The starting design was a 125-residue nanobody that sat against a largely helical patch of its target, a phage tail assembly chaperone from Candidatus Nitrotoga fabula. All structures and binding outcomes described here were computed, and none was measured.

Target sequence: MFKLDQNRTFKAKVPIPVPGASKDAILEFDFIFKDRDQIKDFMESLPSREDDESLQEIVCGWKDVDAEFSPESFTKLLKNYPGAARAILDKYLAEVSVSKTKN

Starting nanobody sequence: EVQLVESGGGLVEAGGSLRLSCVASGLTDRISSMAWFRQVPGQEREFVSHIRWRDGNTYYADSVKGRFTISRDNAKNAMYLQMNELKPDDTAVYYCAADPQFRLGVIKASAFEFWGQGTQVTVSS

Modelled complex:
């Protein structure tokens, strides 16, 4: 049966750039669903916010990390992996849109 | 390295217009976005405007919205700031900045790796 109400969360794997490495590390996140209007508002807010503050609206957990997910550990991820914020956002948008293209 | 050179500054009366240019050279394929900041002596650099290089998406500080227009020419590796309805409060050194180091938030100067030398804009009353 098709469900009109979306699940509140979903999982997806994100390729995280690793400084000095040729290969991305794959990290699985728990993401928070946003509808089309909510995504528009979220995207408009990004330029003026710190990345760890803004991205915590869409990320609520992770798998196979040596620390429990928390505001502090998530901030540490973004600080230690400069490419992570962009990678997380890009994967999230690909998953919540009807378009599954890489463009 | 990326090198950024600003031009187009000068003295103008209030209500007037100026157009700033910033030309990038060097390893320019590393540029993901560019921005304008401005600085009054004794103060921190203030965000003015931002443009994403690939799609031309723009963002403006509230204080300049509706008066300033940022644009780009990817073929020339150039960014422009059209400044209309200038006010004495717009007086500052204007800096071109590039490559926000993979950050989503772009209003802080610390987000940018490459900077120009600045061009003076003076708006007389």
């Amino acid at each position: 049966m098709f469900k009109l109400d979306q699940n509140r969360t979903f999982k997806a794997k994100v390729p995280i750039p690793v400084p000095g490495a040729s290969k991305d590390a794959i990290l699985e996140f728990d993401f928070i669903f946003k509808d089309r209007d909510q995504i528009k508002d979220f995207m408009e807010s990004l330029p003026s916010r710190e990345d760890d503050e803004s991205l915590q609206e869409i990320v609520c957990g992770w798998k196979d990390v040596d620390a429990e997910f928390s505001p502090e550990s998530f901030t540490k991820l973004l600080k230690n992996y400069p490419g992570a914020a962009r990678a997380i956002l890009d994967k999230y948008l690909a998953e919540v849109s009807v378009s599954k293209t890489k463009n | 390295e990326v090198q950024l050179v600003e031009s187009g500054g000068g003295l103008v009366e209030a209500g007037g217009s100026l157009r700033l240019s910033c030309v990038a050279s060097g390893l320019t394929d590393r540029i993901s976005s560019m921005a304008w900041f401005r600085q009054v002596p004794g103060q921190e650099r203030e965000f003015v405007s931002h443009i994403r290089w690939r799609d031309g998406n723009t963002y403006y500080a509230d204080s300049v919205k509706g008066r300033f227009t940022i644009s780009r020419d990817n073929a020339k590796n150039a960014m422009y700031l059209q400044m209309n309805e200038l006010k004495p409060d717009d007086t500052a050194v204007y800096y071109c900045a590039a490559d926000p180091q993979f950050r989503l938030g772009v209003i802080k100067a610390s987000a940018f790796e490459f900077w120009g030398q600045g061009t003076q804009v003076t708006v007389s009353s």

Residues are numbered sequentially along each chain, not by an antibody scheme. The binder's CDR3 loop made most of the contact. Its Leu104 lay against target Asp51, Leu55, Ala85, Arg86 and Leu89, and the backbones of Leu104 and Gly105 hydrogen-bonded to Asp51. Binder Val106 rested on target Pro47, with a hydrogen bond between their backbones, while Ile107 touched target Ser48 and Lys108 formed a salt bridge with target Glu50. From CDR2, Tyr59 leaned on Pro47, and Arg52 sat near the like-charged Arg86.

## Design 1

The variant combining Gly105→Ser and Val106→Ile was predicted to lower affinity. Both original residues had made backbone hydrogen bonds, to target Asp51 and Pro47 respectively, but the variant had no reliable pose. The two edits' effects could not be separated here.

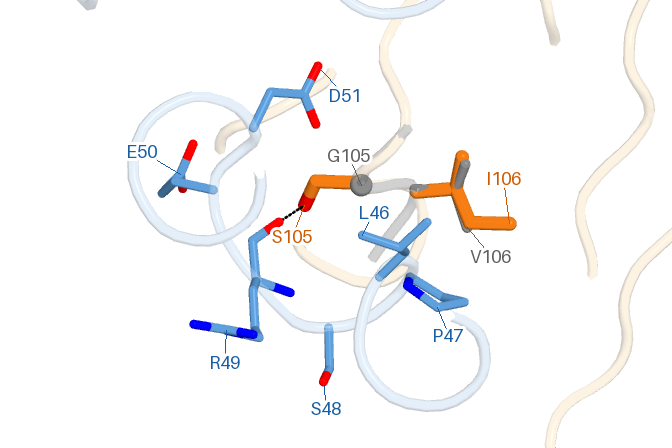
Gly105→Ser and Val106→Ile beside target Leu46 through Asp51, with old side chains gray, new ones orange and target residues blue. In every panel, a dashed line is a polar contact in that particular model; some don't hold up in repeat predictions, and the text doesn't count them.

## Design 2

With Arg103→Tyr in the starting CDR3, predicted binding went down. The arginine had only grazed target Asp51 and Arg86, and the variant could not be placed with confidence, so the contacts did not explain the loss.

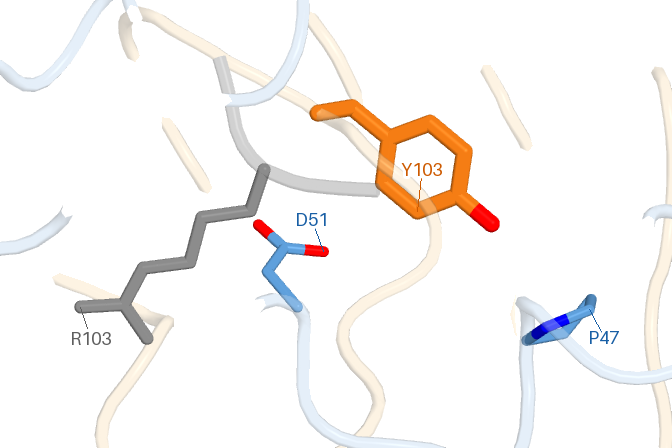
Arg103→Tyr with target Pro47 and Asp51.

## Design 3

The complex bearing Gly105→Ser alone was predicted to be looser than the starting one. Glycine's backbone had bonded to target Asp51, whereas serine yielded no dependable pose. The loop may need glycine's small size or backbone freedom at this point.

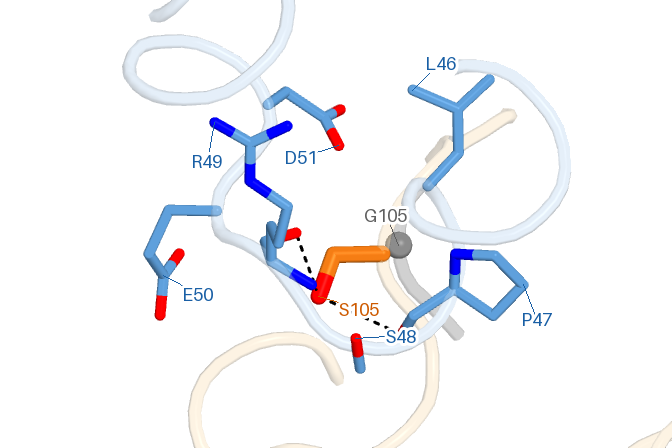
Gly105→Ser with target Leu46 through Asp51.

## Design 4

Val106→Trp and Ile107→Ala, placed together in the starting design, shifted predicted binding favorably. Tryptophan still rested on target Pro47, but the backbone bond to that proline now came from Ala107, which also lay against it; isoleucine had touched Ser48. Binder Phe102 gained a backbone hydrogen bond to target Arg86, and Lys108 settled against target Ser48 and Arg49. Binder Arg52 was no longer near Arg86, and Tyr59 left Pro47.

A smaller residue at 107 may have let the loop reseat, although this design isolated neither edit. Both were carried forward.

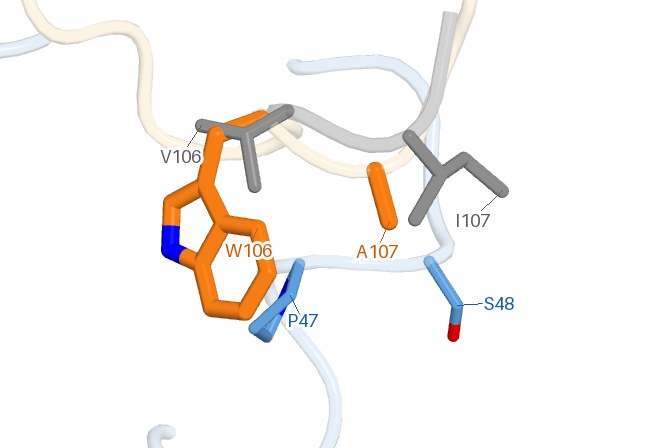
Val106→Trp and Ile107→Ala with target Pro47 and Ser48.

## Design 5

Gly105→Phe was classed as strongly lowering predicted affinity relative to design 4. No trustworthy pose emerged. An aromatic ring probably found no room where glycine's backbone had approached target Asp51.

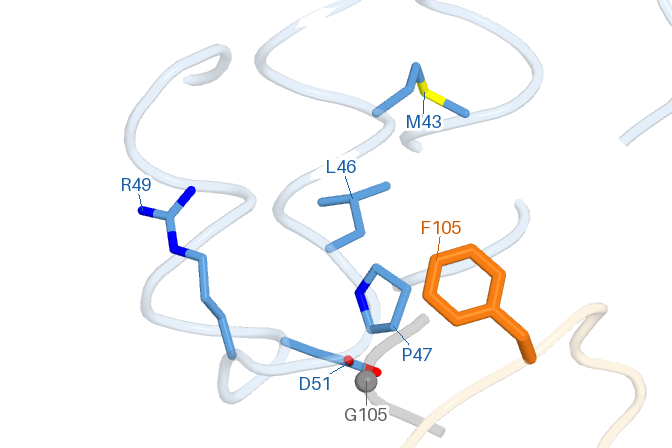
Gly105→Phe, overlaid on the earlier pose, with target Met43, Leu46, Pro47, Arg49 and Asp51.

## Design 6

When Arg52→Tyr was made in CDR2, predicted binding fell. Neither residue touched the target steadily in this background, so no close repulsion remained to be relieved. Binder Gln101 gained a hydrogen bond to the backbone of target Leu78, while Phe102 lost its bond to target Arg86, suggesting an indirect effect on CDR3.

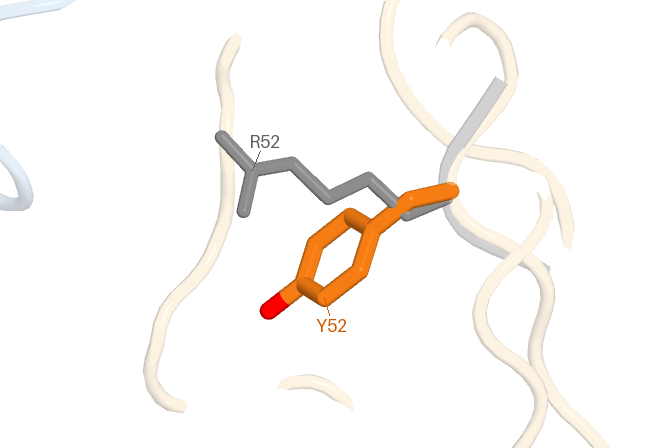
Arg52→Tyr, with the old binder overlaid on the new pose and no target residue near enough to draw.

## Design 7

The complex bearing Phe112→Tyr was predicted to be tighter than that of design 4. Neither ring at this CDR3 position made lasting contact with the target, leaving the benefit of the added hydroxyl unexplained. The edit joined Trp106 and Ala107 in the best design so far.

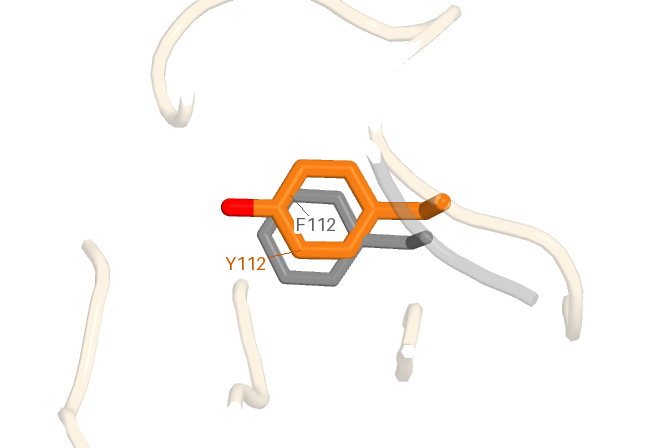
Phe112→Tyr, with no target residue near enough to draw.

## Design 8

Lys108→Arg and Ser110→Leu, placed in design 7, shifted predicted binding sharply for the worse. Lysine had lain along target Ser48, Arg49 and Glu50, and serine had hydrogen-bonded to Glu50. The variant had no reliable pose. Arginine's broader tip, the loss of serine's hydroxyl, or both could have been responsible.

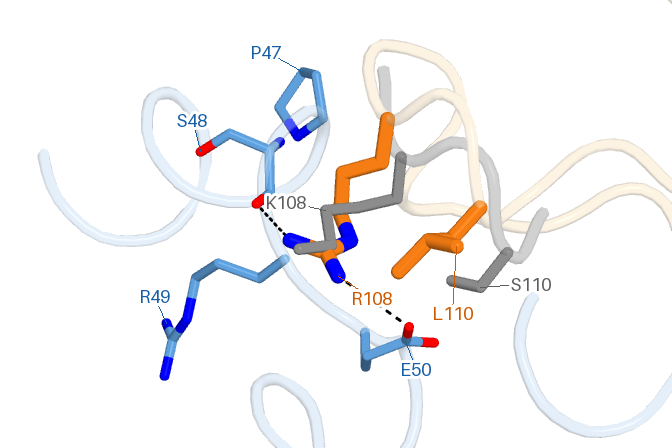
Lys108→Arg and Ser110→Leu with target Pro47 through Glu50.

## Design 9

Arg103→Asp was predicted to lower affinity greatly. Although the arginine had made only marginal contact with target Asp51 and Arg86, the variant could not be placed reliably. Together with the tyrosine result, this hinted that a positive charge near Asp51 helped and a negative one was repelled.

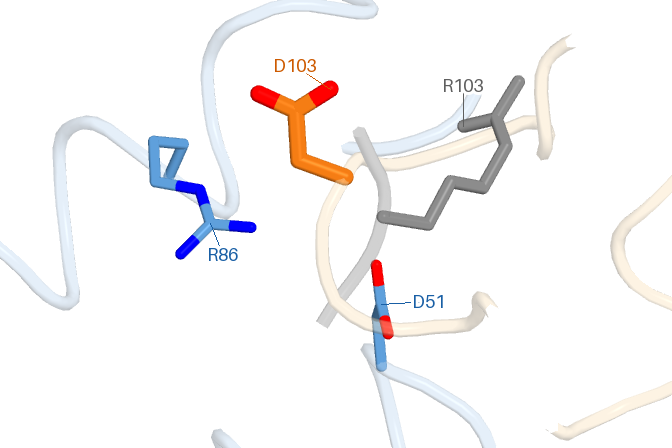
Arg103→Asp, overlaid on the earlier pose, with target Asp51 and Arg86.

## Design 10

With Lys108→His, predicted binding dropped steeply. The pose became uncertain. Histidine, shorter and mostly uncharged, probably could not reproduce lysine's reach along target Ser48 and Arg49 to the acidic Glu50.

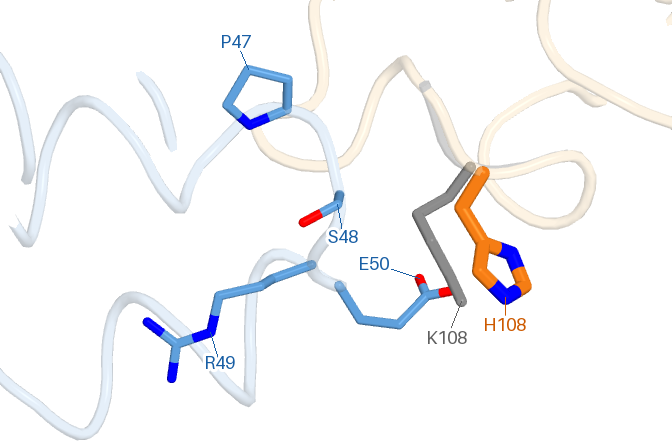
Lys108→His with target Pro47 through Glu50.

## Design 11

The complex bearing Leu104→Arg and Lys108→Arg was expected to be far looser than that of design 7. No credible pose was found. The first edit put a charge where leucine had met the nonpolar target residues Leu55, Ala85 and Leu89, and the second altered the side chain lying along target Ser48 to Glu50. Either could have caused the loss.

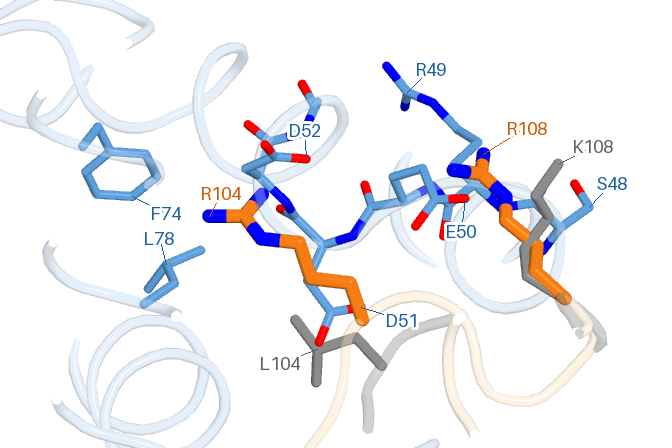
Leu104→Arg and Lys108→Arg, overlaid on the earlier pose, with target Ser48 through Glu53, Phe74 and Leu78.

## Design 12

Lys108→Leu, placed in the best design so far, shifted predicted binding very unfavorably. The variant lacked a dependable pose. Leucine offers a branched hydrocarbon without an amine, which presumably suited the polar target stretch of Ser48, Arg49 and Glu50 poorly.

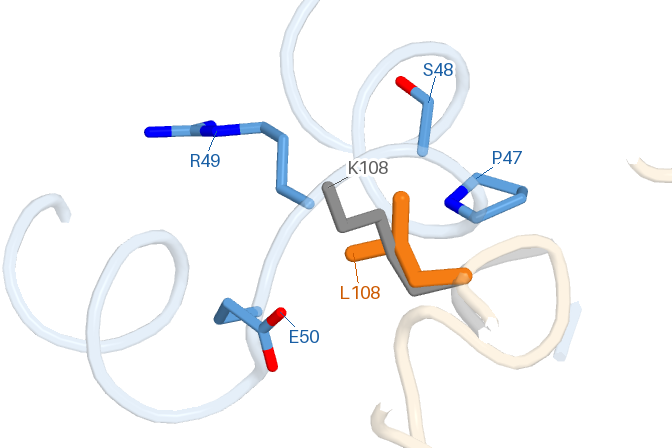
Lys108→Leu, overlaid on the earlier pose, with target Pro47 through Glu50.

## Design 13

The reversion Trp106→Val was predicted to enhance affinity. In design 7, tryptophan had both rested on target Pro47 and bonded to its backbone, and valine did the same. Binder Tyr59 returned to Pro47, while Ala107 kept only its backbone bond there. The compact valine may have left room for Tyr59.

Tryptophan was thus dispensable, pointing to Ile107→Ala as the likely useful edit in design 4. Val106 was carried forward with Ala107 and Tyr112.

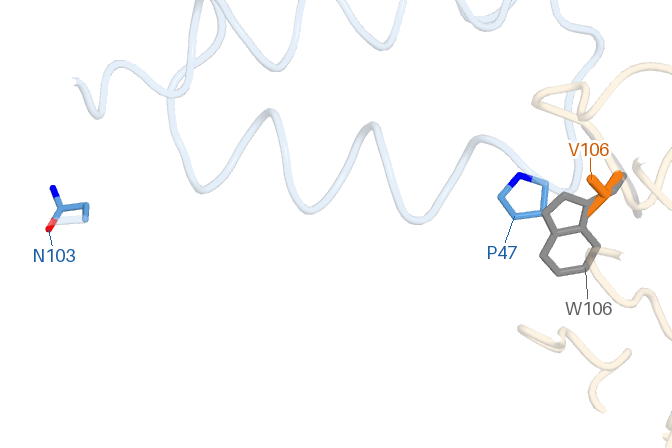
Trp106→Val with target Pro47 and Asn103.

## Design 14

When Gly105→Ser was made in design 13, predicted binding went down sharply. Serine kept the backbone bond to target Asp51 and binder Ala107 again lay against Pro47, but Phe102 lost its bond to target Arg86. Even a small side chain here seemed to disturb the seating of the loop.

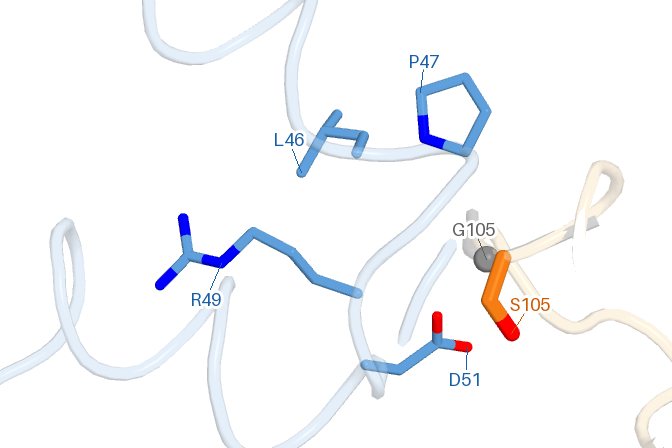
Gly105→Ser with target Leu46, Pro47, Arg49 and Asp51.

## Design 15

The complex bearing Val106→Leu was modelled as much looser than that of design 13. Leucine retained the backbone bond to target Pro47 but no longer nestled against it. Binder Phe102 and Arg103 lost their backbone bonds to target Arg86, and binder Arg52 again approached that like charge. Shape apparently mattered more than hydrophobicity alone.

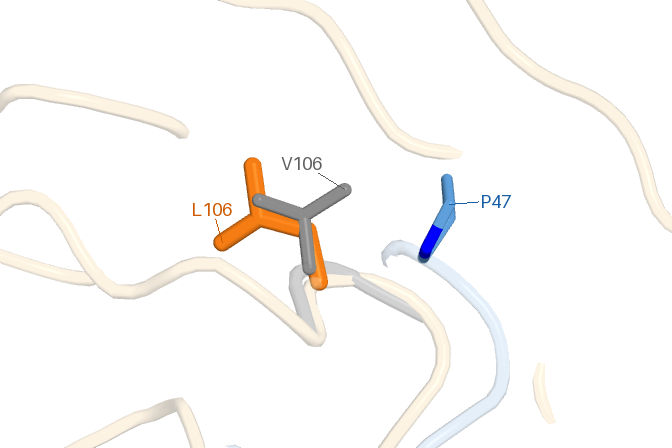
Val106→Leu with target Pro47.

## Design 16

Ser110→Thr, placed in the best design so far, left predicted binding about where it was. Both residues hydrogen-bonded to target Glu50, consistent with their shared hydroxyl doing the work and the extra methyl being tolerated. Serine was retained.

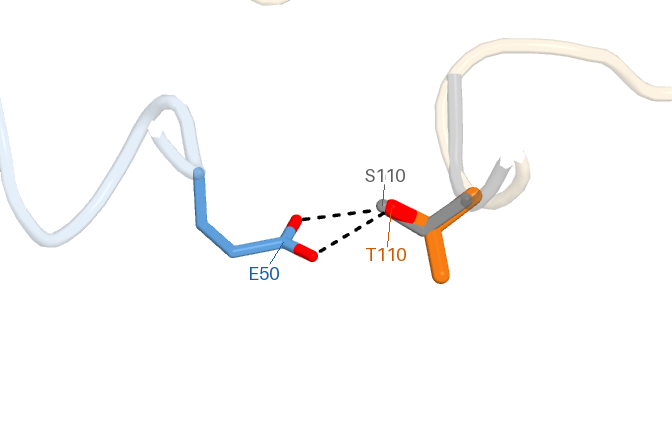
Ser110→Thr with target Glu50.

## Design 17

Lys108→Tyr was classed as lowering predicted affinity. Tyrosine still lay against target Arg49 and Glu50, but not Ser48. Binder Leu104 exchanged its contact with target Ala85 for one with Leu46, and Phe102 and Arg103 lost their backbone bonds to target Arg86. The neutral ring seemed to replace lysine only in part.

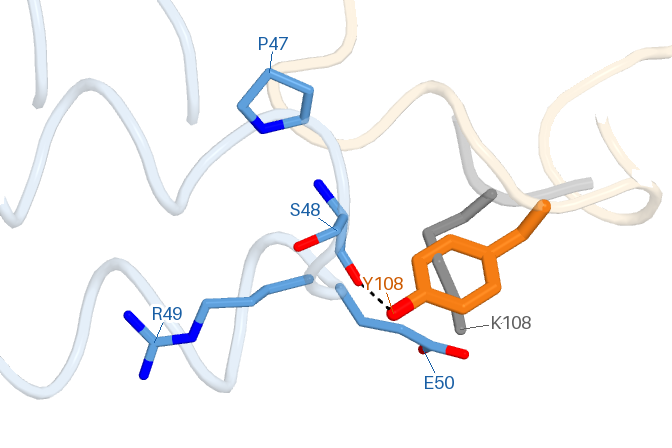
Lys108→Tyr with target Pro47 through Glu50.

## Design 18

With Ala107→Ser and Lys108→Ala together, predicted binding fell far below that of design 13. Serine preserved the backbone bond to target Pro47, but Ala108 held none of lysine's contacts. Target Arg86 lost its bonds from binder Phe102 and Arg103 and its contact with Leu104, which now touched target Leu46. Removing lysine was the likelier cause, though neither edit was tested alone.

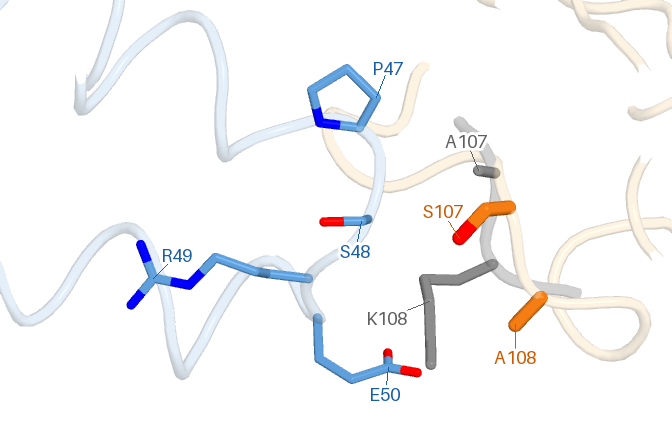
Ala107→Ser and Lys108→Ala with target Pro47 through Glu50.

## The final design and what the target favors

Design 13 was the best overall. It differed from the start only by Ile107→Ala and Phe112→Tyr, yet was predicted to bind far better, with a confidently modelled interface.

Final nanobody sequence: EVQLVESGGGLVEAGGSLRLSCVASGLTDRISSMAWFRQVPGQEREFVSHIRWRDGNTYYADSVKGRFTISRDNAKNAMYLQMNELKPDDTAVYYCAADPQFRLGVAKASAYEFWGQGTQVTVSS

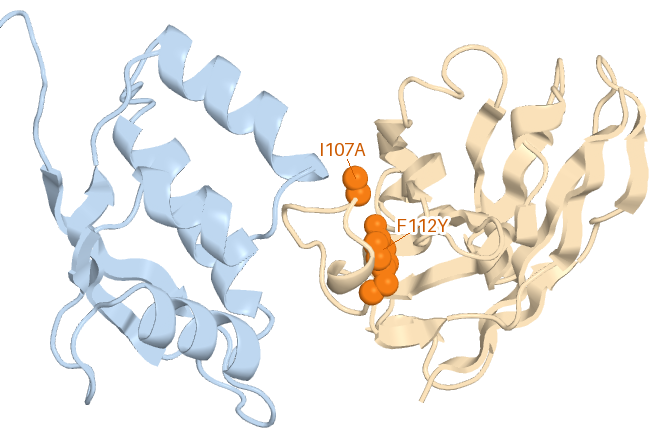
The final complex, with the target pale blue, the binder pale orange and the side chains from Ile107→Ala and Phe112→Tyr as orange spheres.

The predictions favored a CDR3 whose backbone bonded to three target residues: Arg86 from binder positions 102 and 103, Asp51 from 104 and 105, and Pro47 from 106 and 107. The Phe102 bond to Arg86 was lost in every poorer design that still had a reliable pose.

Among binder side chains, Leu104 covered the target's nonpolar patch of Leu55, Ala85 and Leu89, although it was never edited alone. Tyr59 and Gln101 rested on target Pro47 and Pro82, respectively. The predictions preferred arginine at 103, glycine at 105, a compact valine at 106 and probably a small residue at 107. Near target Glu50 they favored a long, positive lysine at 108 and accepted either serine or threonine at 110. Tyrosine was preferred to phenylalanine at 112 for reasons the contacts did not reveal.

The predictions argued against adding a side chain at 105, enlarging Val106, or exchanging Arg103 for an aromatic or acidic residue. Every design that replaced Lys108 also fared worse, though arginine and alanine were tried there only alongside other edits.